The target is heat shock protein HslJ from Roseococcus.

Target sequence: MRHAIIALAVTLGACATPPAPATLTGPEWRLESIAGAAPARPSTLRFEEGRLAGRGPCNNYGGSWRMEEGRLRTGPLIATRMACPEPAMGQEAVVLRLIETGRIARLTGDRLELVGSDGTRLVARR

Starting nanobody (VHH), numbered sequentially along the chain: QVQLQESGGGLVQAGGSLRLSCAASGSTSGIRTVGWYRQAPGKQREFVAISAGSFIGYAGSVKGRFTISRDNAKNTVYLQMNSLEPEDTAVYYCNVGPSGDDYWGQGTQVTVSA

Folding the sequences together gives this model.
């Protein structure tokens, strides 16, 4: 008499953790905070298929992006070369570097937070 | 290469003040950003203050109490800390960049007693 019930569970591992591409891509994210300060001028960020673009505190900027192992990866950013009064120029340097090194710290339907490699934060809304 | 030396930490009662200094030496001409960060025991390092050009940013928890400033002639960045609270207890680090090749000091301990 043998009642060996062998339940071989084949675990299909892979819980893909959000964010979903549709949440991040498409909308224009309006920046509310850059390293704890309001943008010196209206600033934006938008993600489309493979490209990101935006308006910084002074210049327009853009570059490539992808998700790699659940992490945001960006290529080098290219920006226009206008001169603006301070503090816009200094703040722009902070935000461009933040985006180039950034990780998504929070993403909801209406809020995006990026954190740079130095721990500075960007908060944006759509 | 840039070397950073923090100083000015110590023990202070709640409500008190301290001024931290960070002296930079070496090849400092490429520095664009300077900042202060802190790490309490068992916690992640967190942003405190940053300066780039005339832009200044603060963490919400220190805004209005802390002031970052620079003396470019001395290659020194300061953090004036007023109205200190026990929650400000941490090792404070300065950092200079450009980001990506950031240079960090060894830290200075700040302890705020109740």
């Amino acid at each position: 008499m043998r009642h060996a019930i062998i339940a071989l569970a084949v675990t299909l591992g892979a819980c893909a953790t959000p964010p979903a591409p549709a949440t991040l891509t498409g909308p224009e994210w309006r920046l509310e905070s850059i390293a704890g300060a309001a943008p010196a001028r209206p600033s934006t960020l938008r993600f489309e298929e493979g490209r990101l673009a935006g308006r910084g505190p002074c210049n327009n900027y853009g570059g490539s992006w992808r998700m790699e192992e659940g992490r945001l990866r960006t290529g080098p950013l290219i920006a226009t070369r206008m001169a603006c009064p301070e503090p816009a120029m200094g703040q722009e340097a902070v935000v461009l570097r933040l985006i180039e090194t950034g990780r998504i710290a929070r993403l909801t339907g209406d809020r995006l937070e990026l954190v740079g490699s130095d721990g500075t934060r960007l908060v944006a809304r759509r | 290469q840039v070397q950073l030396q923090e100083s000015g930490g110590g023990l202070v009662q709640a409500g008190g003040s301290l001024r931290l200094s960070c002296a930079a030496s070496g090849s400092t001409s490429g520095i664009r950003t300077v900042g202060w960060y802190r790490q309490a025991p068992g916690k992640q390092r967190e942003f405190v203050a940053i300066s780039a050009g005339s832009f200044i940013g603060y963490a919400g928890s220190v805004k209005g109490r802390f002031t970052i400033s620079r003396d470019n002639a001395k290659n020194t960045v300061y953090l004036q800390m007023n109205s200190l609270e026990p929650e400000d207890t941490a090792v404070y680090y300065c950092n200079v960049g450009p980001s990506g090749d950031d240079y960090w000091g060894q830290g200075t301990q700040v302890t705020v007693s109740a």

All structures and outcomes here are computed, and none has been confirmed by experiment.

## Candidate 1: position 97

What does p.Gly97Asp, in CDR3, do to the starting nanobody?

Prediction: The candidate is a better predicted binder. Gly97 has no steady contact with the target, whereas Asp97 forms a salt bridge with the target's Arg97, a helix residue that happens to share its number. Pairing these opposite charges plausibly explains the gain. This candidate becomes the incumbent, the best design so far, on which further mutations are made.

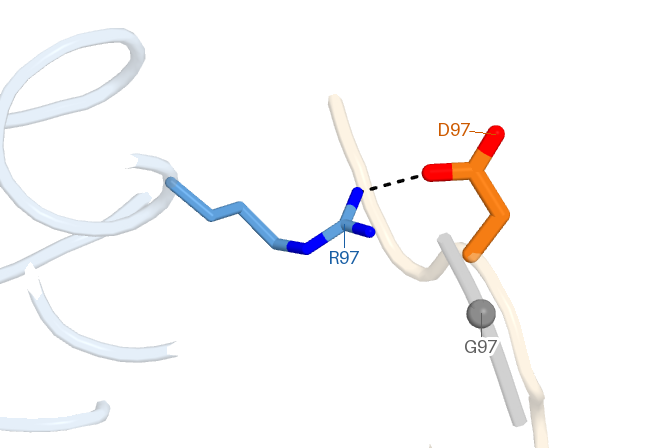
Close-up of p.Gly97Asp with target Arg97, showing the old side chain in gray, the new one in orange and the target in blue. Each close-up shows one of several predicted models, with close polar atoms joined by dashes; the text counts only contacts that most of the models share.

## Candidate 2: position 99

How does the incumbent respond to p.Ser99Pro in CDR3?

Prediction: Predicted binding is essentially unchanged. Ser99 makes no lasting contact, and Pro99 only grazes target Arg97. The binder's Asp97 loses its salt bridge with no evident penalty, an early sign that this pairing is dispensable. The incumbent stays.

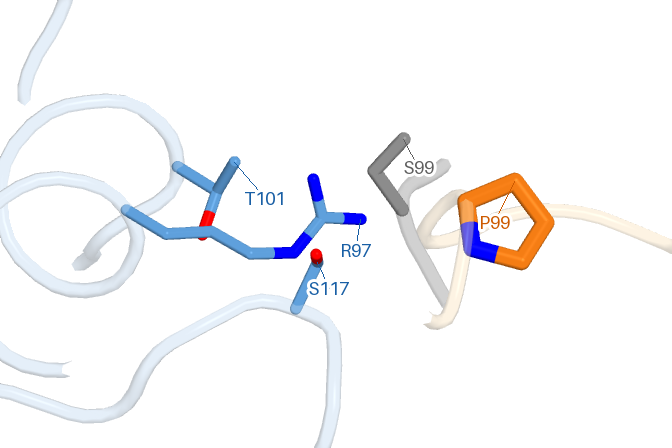
Close-up of p.Ser99Pro with target Arg97, Thr101 and Ser117.

## Candidate 3: positions 54 and 97

What follows from p.Ser54Glu/p.Asp97Gly, which alters CDR2 and restores the original glycine in CDR3?

Prediction: The candidate is predicted to bind about as well as the incumbent. Like Ser54, Glu54 rests against target Glu86 and makes a backbone hydrogen bond to it, which requires no particular side chain.

Gly97 gives up the salt bridge, and binder Phe47 leaves target Gly119. However, target Arg97 finds other partners in the binder: hydrogen bonds with Thr33 and Asn95, and a salt bridge with Asp102. These may offset the losses. The incumbent keeps Ser54 and Asp97.

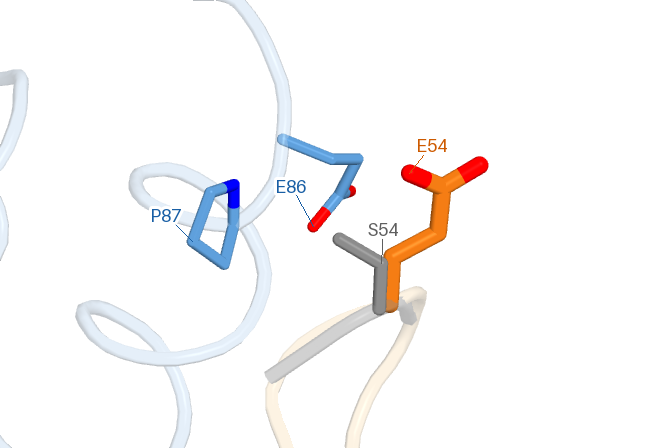
Close-up of p.Ser54Glu with target Glu86 and Pro87.

## Candidate 4: positions 52 and 54

How does the CDR2 pair p.Ala52Arg/p.Ser54Gly fare?

Prediction: It is predicted to bind more tightly. Ala52 reaches only Gly90 on the target helix, while Arg52 lies along Gly90, Ala93 and Val94. Arginine's long hydrocarbon stem can cover such small, nonpolar residues while leaving its charged tip in water.

Gly54 no longer leans on target Glu86 but keeps the backbone hydrogen bond, and the binder's Asp97 loses its salt bridge. Wider coverage of the helix is a plausible source of the gain, although this candidate cannot separate the two mutations. Both join Asp97 in the new incumbent.

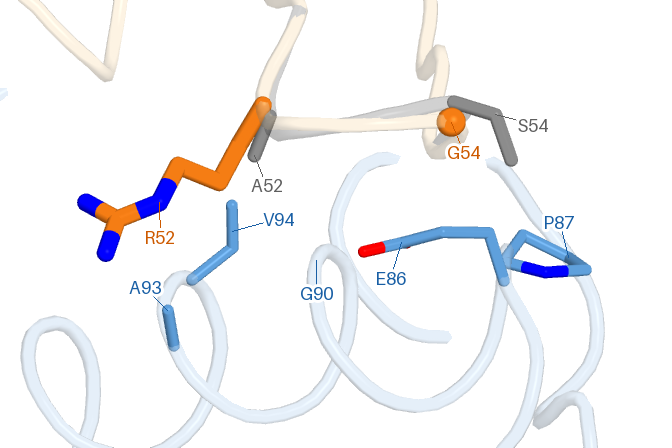
Close-up of p.Ala52Arg/p.Ser54Gly with target Glu86, Pro87, Gly90, Ala93 and Val94.

## Candidate 5: positions 33 and 57

What happens with p.Thr33Pro/p.Gly57Ala, in CDR1 and CDR2 respectively?

Prediction: This is a far poorer predicted binder, and its placement on the target is too uncertain to show new contacts. In the incumbent, Thr33 has no steady partner and Gly57 only brushes target Ala35, so direct contacts do not explain the drop. Both mutations restrict the backbone and might reshape the loops. Neither is kept.

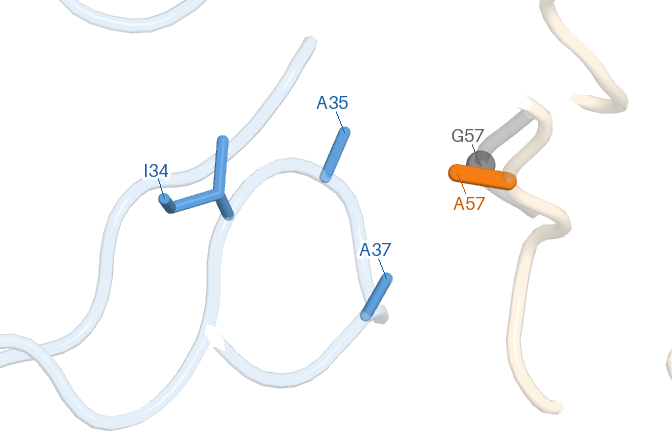
Close-up of p.Gly57Ala with target Ile34, Ala35 and Ala37.

## Candidate 6: positions 57 and 99

What is the effect of p.Gly57Ala/p.Ser99Pro?

Prediction: The pair is predicted to bind more weakly. Ala57 presses against target Ala35, which glycine hardly reaches, while Pro99 loses serine's faint contact with target Arg97. The binder gains contacts from Phe55 to target Ile34 and from Trp104 to target Asp118.

Against these gains, binder Phe47 leaves target Gly119, and the hydrogen bond between the backbones of binder Tyr58 and target Ala35 disappears. That bond may matter more than the added packing. The incumbent is retained.

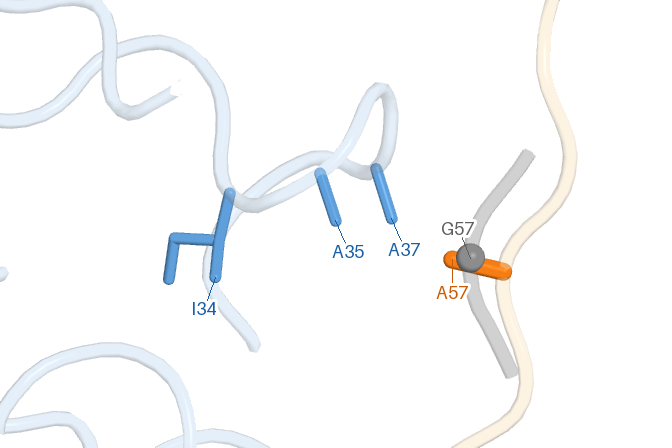
Close-up of p.Gly57Ala with target Ile34, Ala35 and Ala37.

## Candidate 7: position 57

What does p.Gly57Ala do by itself?

Prediction: It makes a poorer predicted binder. Ala57 again sits against target Ala35, and again the binder loses the Tyr58 backbone bond and the Phe47 contact with target Gly119. Binder Phe55 also comes away from Ala35.

Target Arg97 gains a salt bridge and packing from binder Asp97, plus a backbone hydrogen bond from binder Gly100, but these do not make up the difference. The likely reading is that even a methyl group at 57 keeps the two backbones from meeting closely. Gly57 stays.

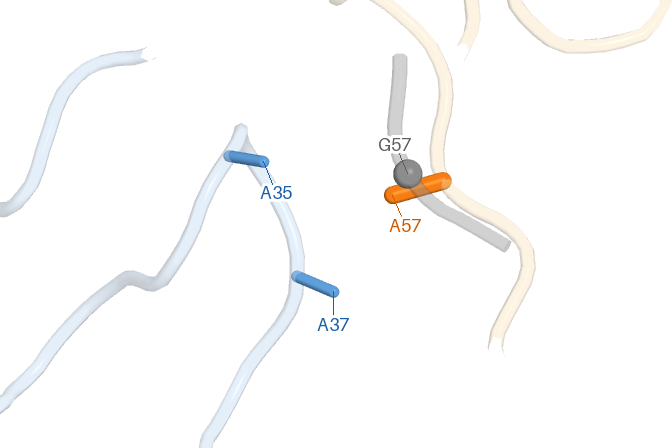
Close-up of p.Gly57Ala with target Ala35 and Ala37.

## Candidate 8: positions 52 and 54

Where does p.Arg52Tyr/p.Gly54Asn leave the design?

Prediction: Binding is predicted to be much weaker, and no reliable arrangement of the complex emerges. In the incumbent, Arg52 covers target Gly90, Ala93 and Val94, and Gly54 bonds to target Glu86. A rigid tyrosine ring may fit the helix less well than a flexible arginine, but Asn54 could also contribute. The incumbent stands.

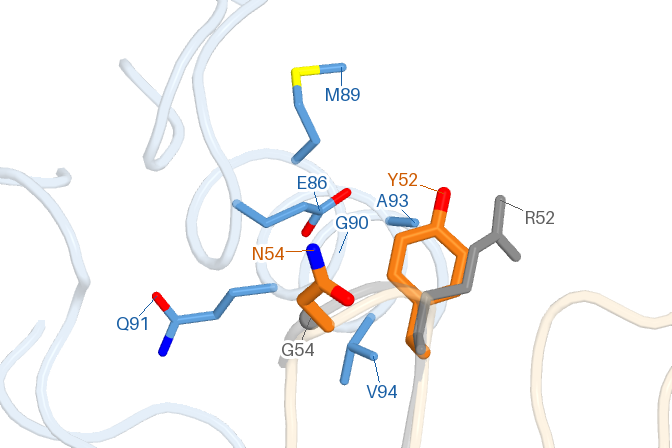
Close-up of p.Arg52Tyr/p.Gly54Asn, laid onto the earlier design's pose, with target Glu86, Gly90, Ala93 and Val94.

## Candidate 9: positions 52 and 98

How does p.Arg52Tyr/p.Pro98Thr compare with the incumbent?

Prediction: It is a much poorer predicted binder, with no dependable position on the target. Besides replacing Arg52, it removes the CDR3 proline that rests on target Asp118 and may stiffen its own loop. Tyr52 is common to this large drop and the previous one, which makes it the main suspect, though neither candidate isolates it. Arg52 and Pro98 remain.

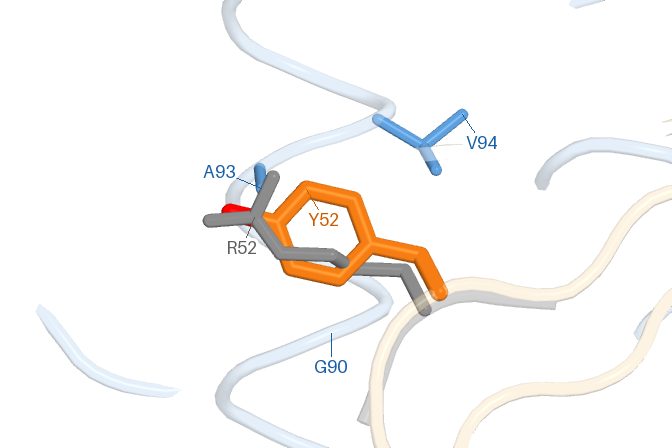
Close-up of p.Arg52Tyr with target Gly90, Ala93 and Val94.

## Candidate 10: position 33

What comes of p.Thr33Pro alone?

Prediction: The nanobody is predicted to bind more weakly. Neither threonine nor proline holds a steady contact here, yet binder Ile50 loses target Val94 and binder Arg52 loses target Gly90. Proline lacks a backbone NH and limits local shape, so it may disturb how the neighbouring CDR2 meets the helix.

Each mutation from candidate 5 is thus unfavorable alone, and the two together are worse still. Thr33 is kept.

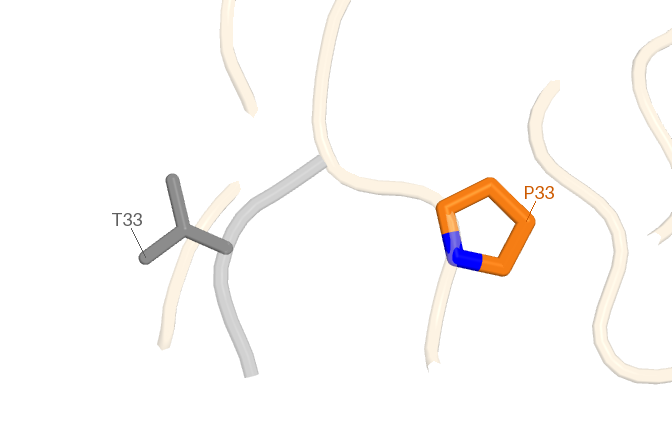
Close-up of p.Thr33Pro, with the old binder laid onto the new pose and no target residue close enough to be drawn.

## Candidate 11: position 54

What does returning to serine with p.Gly54Ser do?

Prediction: It makes no appreciable difference to predicted binding. Ser54 keeps the backbone hydrogen bond to target Glu86 and restores packing against it. Since serine and glycine perform alike beside Arg52, the gain in candidate 4 most likely comes from the arginine. The incumbent continues with Gly54.

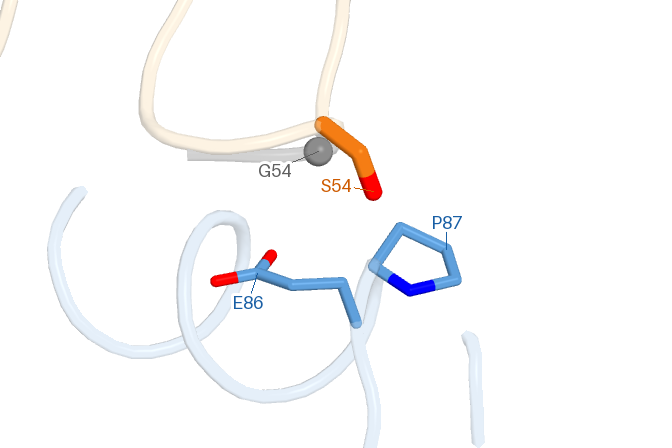
Close-up of p.Gly54Ser with target Glu86 and Pro87.

## Candidate 12: position 99

How does p.Ser99Thr affect the design?

Prediction: The two designs are comparable predicted binders. Ser99 only skims target Arg97, and Thr99 has no persistent contact. Together with the neutral proline in candidate 2, this suggests that position 99 contributes little to the interface. Ser99 remains.

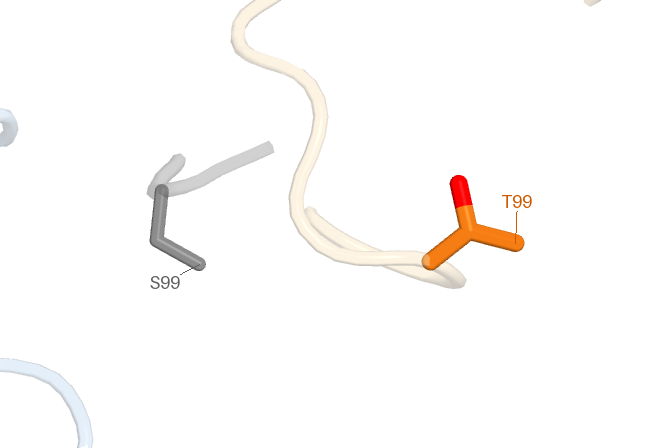
Close-up of p.Ser99Thr, with the old binder laid onto the new pose and no target residue near enough to be drawn.

## Candidate 13: positions 55 and 99

What is the result of p.Phe55Ala/p.Ser99Ala, in CDR2 and CDR3?

Prediction: The candidate is predicted to bind far more weakly, and how it would sit on the target is unresolved. The incumbent's Phe55 lies among target Ala35, Ala37, Pro87, Gly90, Gln91 and Val94, bridging a loop and the helix. Alanine is too small to span that largely nonpolar patch. Because Ser99 scarcely meets the target, losing the ring is the likelier cause, though both changed together. Neither mutation is adopted.

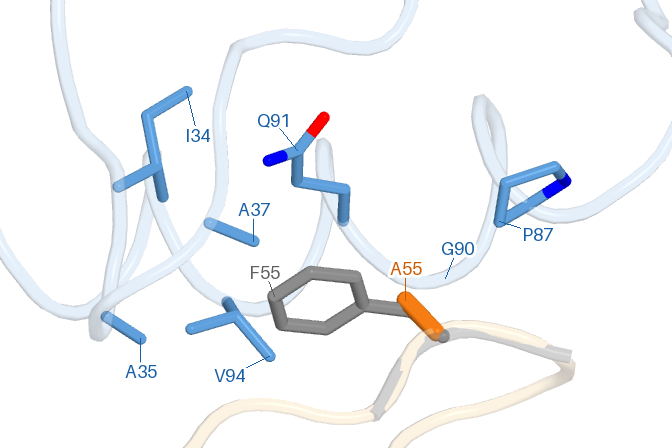
Close-up of p.Phe55Ala, laid onto the earlier design's pose, with target Ala35, Ala37, Pro87, Gly90, Gln91 and Val94.

## Candidate 14: position 58

What does p.Tyr58Arg in CDR2 bring?

Prediction: Predicted binding holds level. Arg58 makes the same backbone-to-backbone hydrogen bond with target Ala35 as Tyr58, which probably explains why such different side chains are interchangeable. The binder's framework Lys63 loses its hydrogen bond to the backbone of target Gly36 at no clear cost. The incumbent keeps Tyr58.

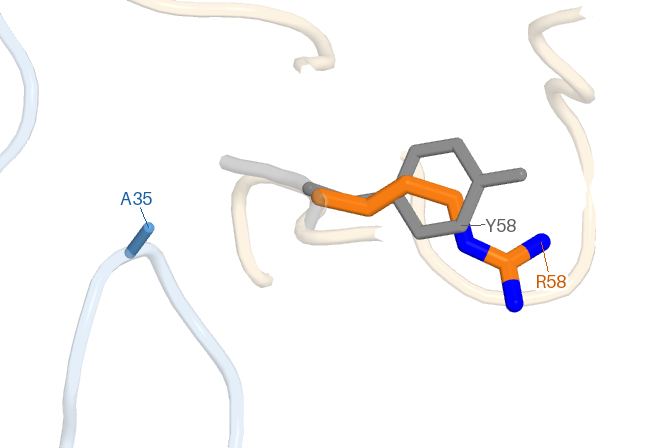
Close-up of p.Tyr58Arg with target Ala35.

## Candidate 15: position 54

How does the nanobody fare with p.Gly54Tyr?

Prediction: It becomes a poorer predicted binder. Tyr54 preserves glycine's backbone bond to target Glu86 and adds packing against it, much as serine does. Binder Lys63 loses its bond to target Gly36, but that also happens in the neutral candidate 14. The contacts therefore leave the decline unexplained, though the bulky ring may be awkward in this loop. Gly54 stays.

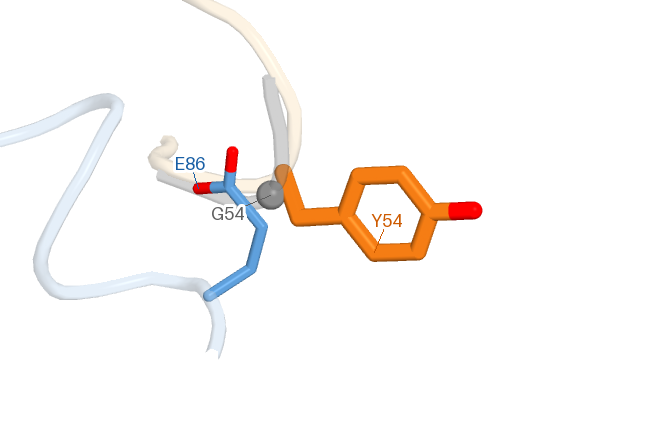
Close-up of p.Gly54Tyr with target Glu86.

## Candidate 16: positions 55 and 99

What happens with p.Phe55Ile/p.Ser99Gly?

Prediction: Much weaker binding is predicted, with no trustworthy model of the complex. Isoleucine is hydrophobic, but its shorter, branched side chain may not bridge the target's loop and helix as the flat Phe55 ring does. Gly99 replaces a serine with little contact, though it could loosen CDR3. As in candidate 13, the evidence points to position 55 without isolating it. The incumbent is unchanged.

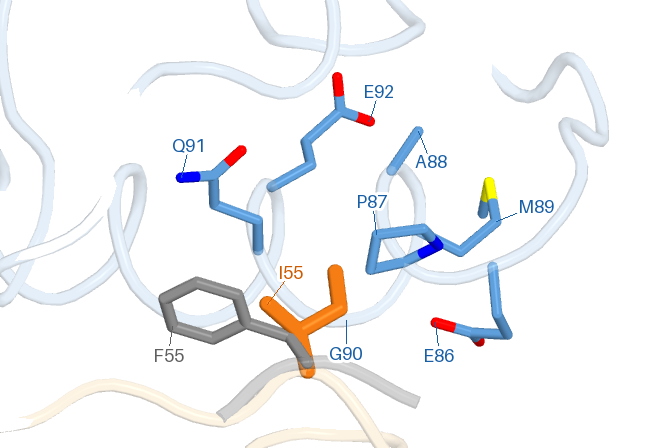
Close-up of p.Phe55Ile, laid onto the earlier design's pose, with target Glu86, Pro87, Gly90 and Gln91.

## What the predictions favor

The best design overall is candidate 4, which carries p.Ala52Arg/p.Ser54Gly/p.Gly97Asp. It is a far better predicted binder than the starting nanobody, and its interface is modelled with confidence.

Final sequence: QVQLQESGGGLVQAGGSLRLSCAASGSTSGIRTVGWYRQAPGKQREFVAISRGGFIGYAGSVKGRFTISRDNAKNTVYLQMNSLEPEDTAVYYCNVDPSGDDYWGQGTQVTVSA

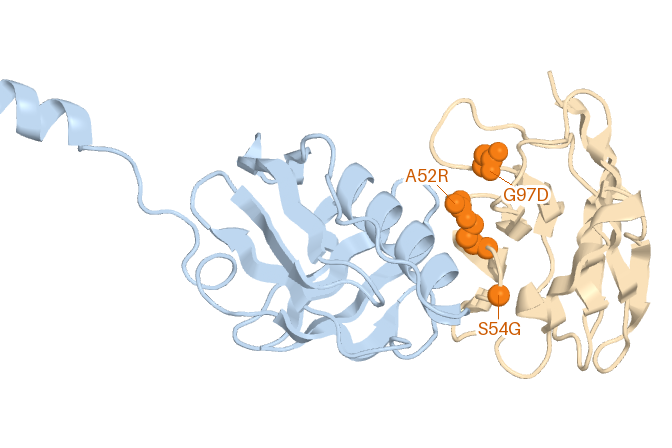
The whole final complex, with the target in pale blue, the binder in pale orange and the side chains that differ from the start as orange spheres.

The predictions favor a binder whose CDR2 covers the target helix around Gly90 to Val94 and the nearby Ala35 loop. Phe55 appears central, with an aromatic ring that spans both. Position 52 is best served by the long, flexible arginine lying along the helix, beside Ile50 on target Val94.

Backbone hydrogen bonds run from binder position 54 to target Glu86 and from position 58 to target Ala35. Glycine or serine suits 54, tyrosine or arginine suits 58, and glycine at 57 seems to leave room for the close approach.

Binder Tyr37 and Pro98 meet target Asp118, and Phe47 covers target Ala35, Gly119 and Thr120. These contacts belong to the final model, but their individual value is untested. Aspartate is favored at binder position 97 in the starting background, although its salt bridge comes and goes and is absent from the final model. Position 99 tolerates serine, threonine or proline.

The mutations to avoid are proline at 33, alanine at 57 and tyrosine at 54, each predicted to weaken binding on its own. Tyrosine at 52 and alanine or isoleucine at 55 accompany large predicted losses, though only ever alongside a second mutation. Above all, the predictions favor preserving the close fit of CDR2 against the target's helix and loop over adding contacts elsewhere.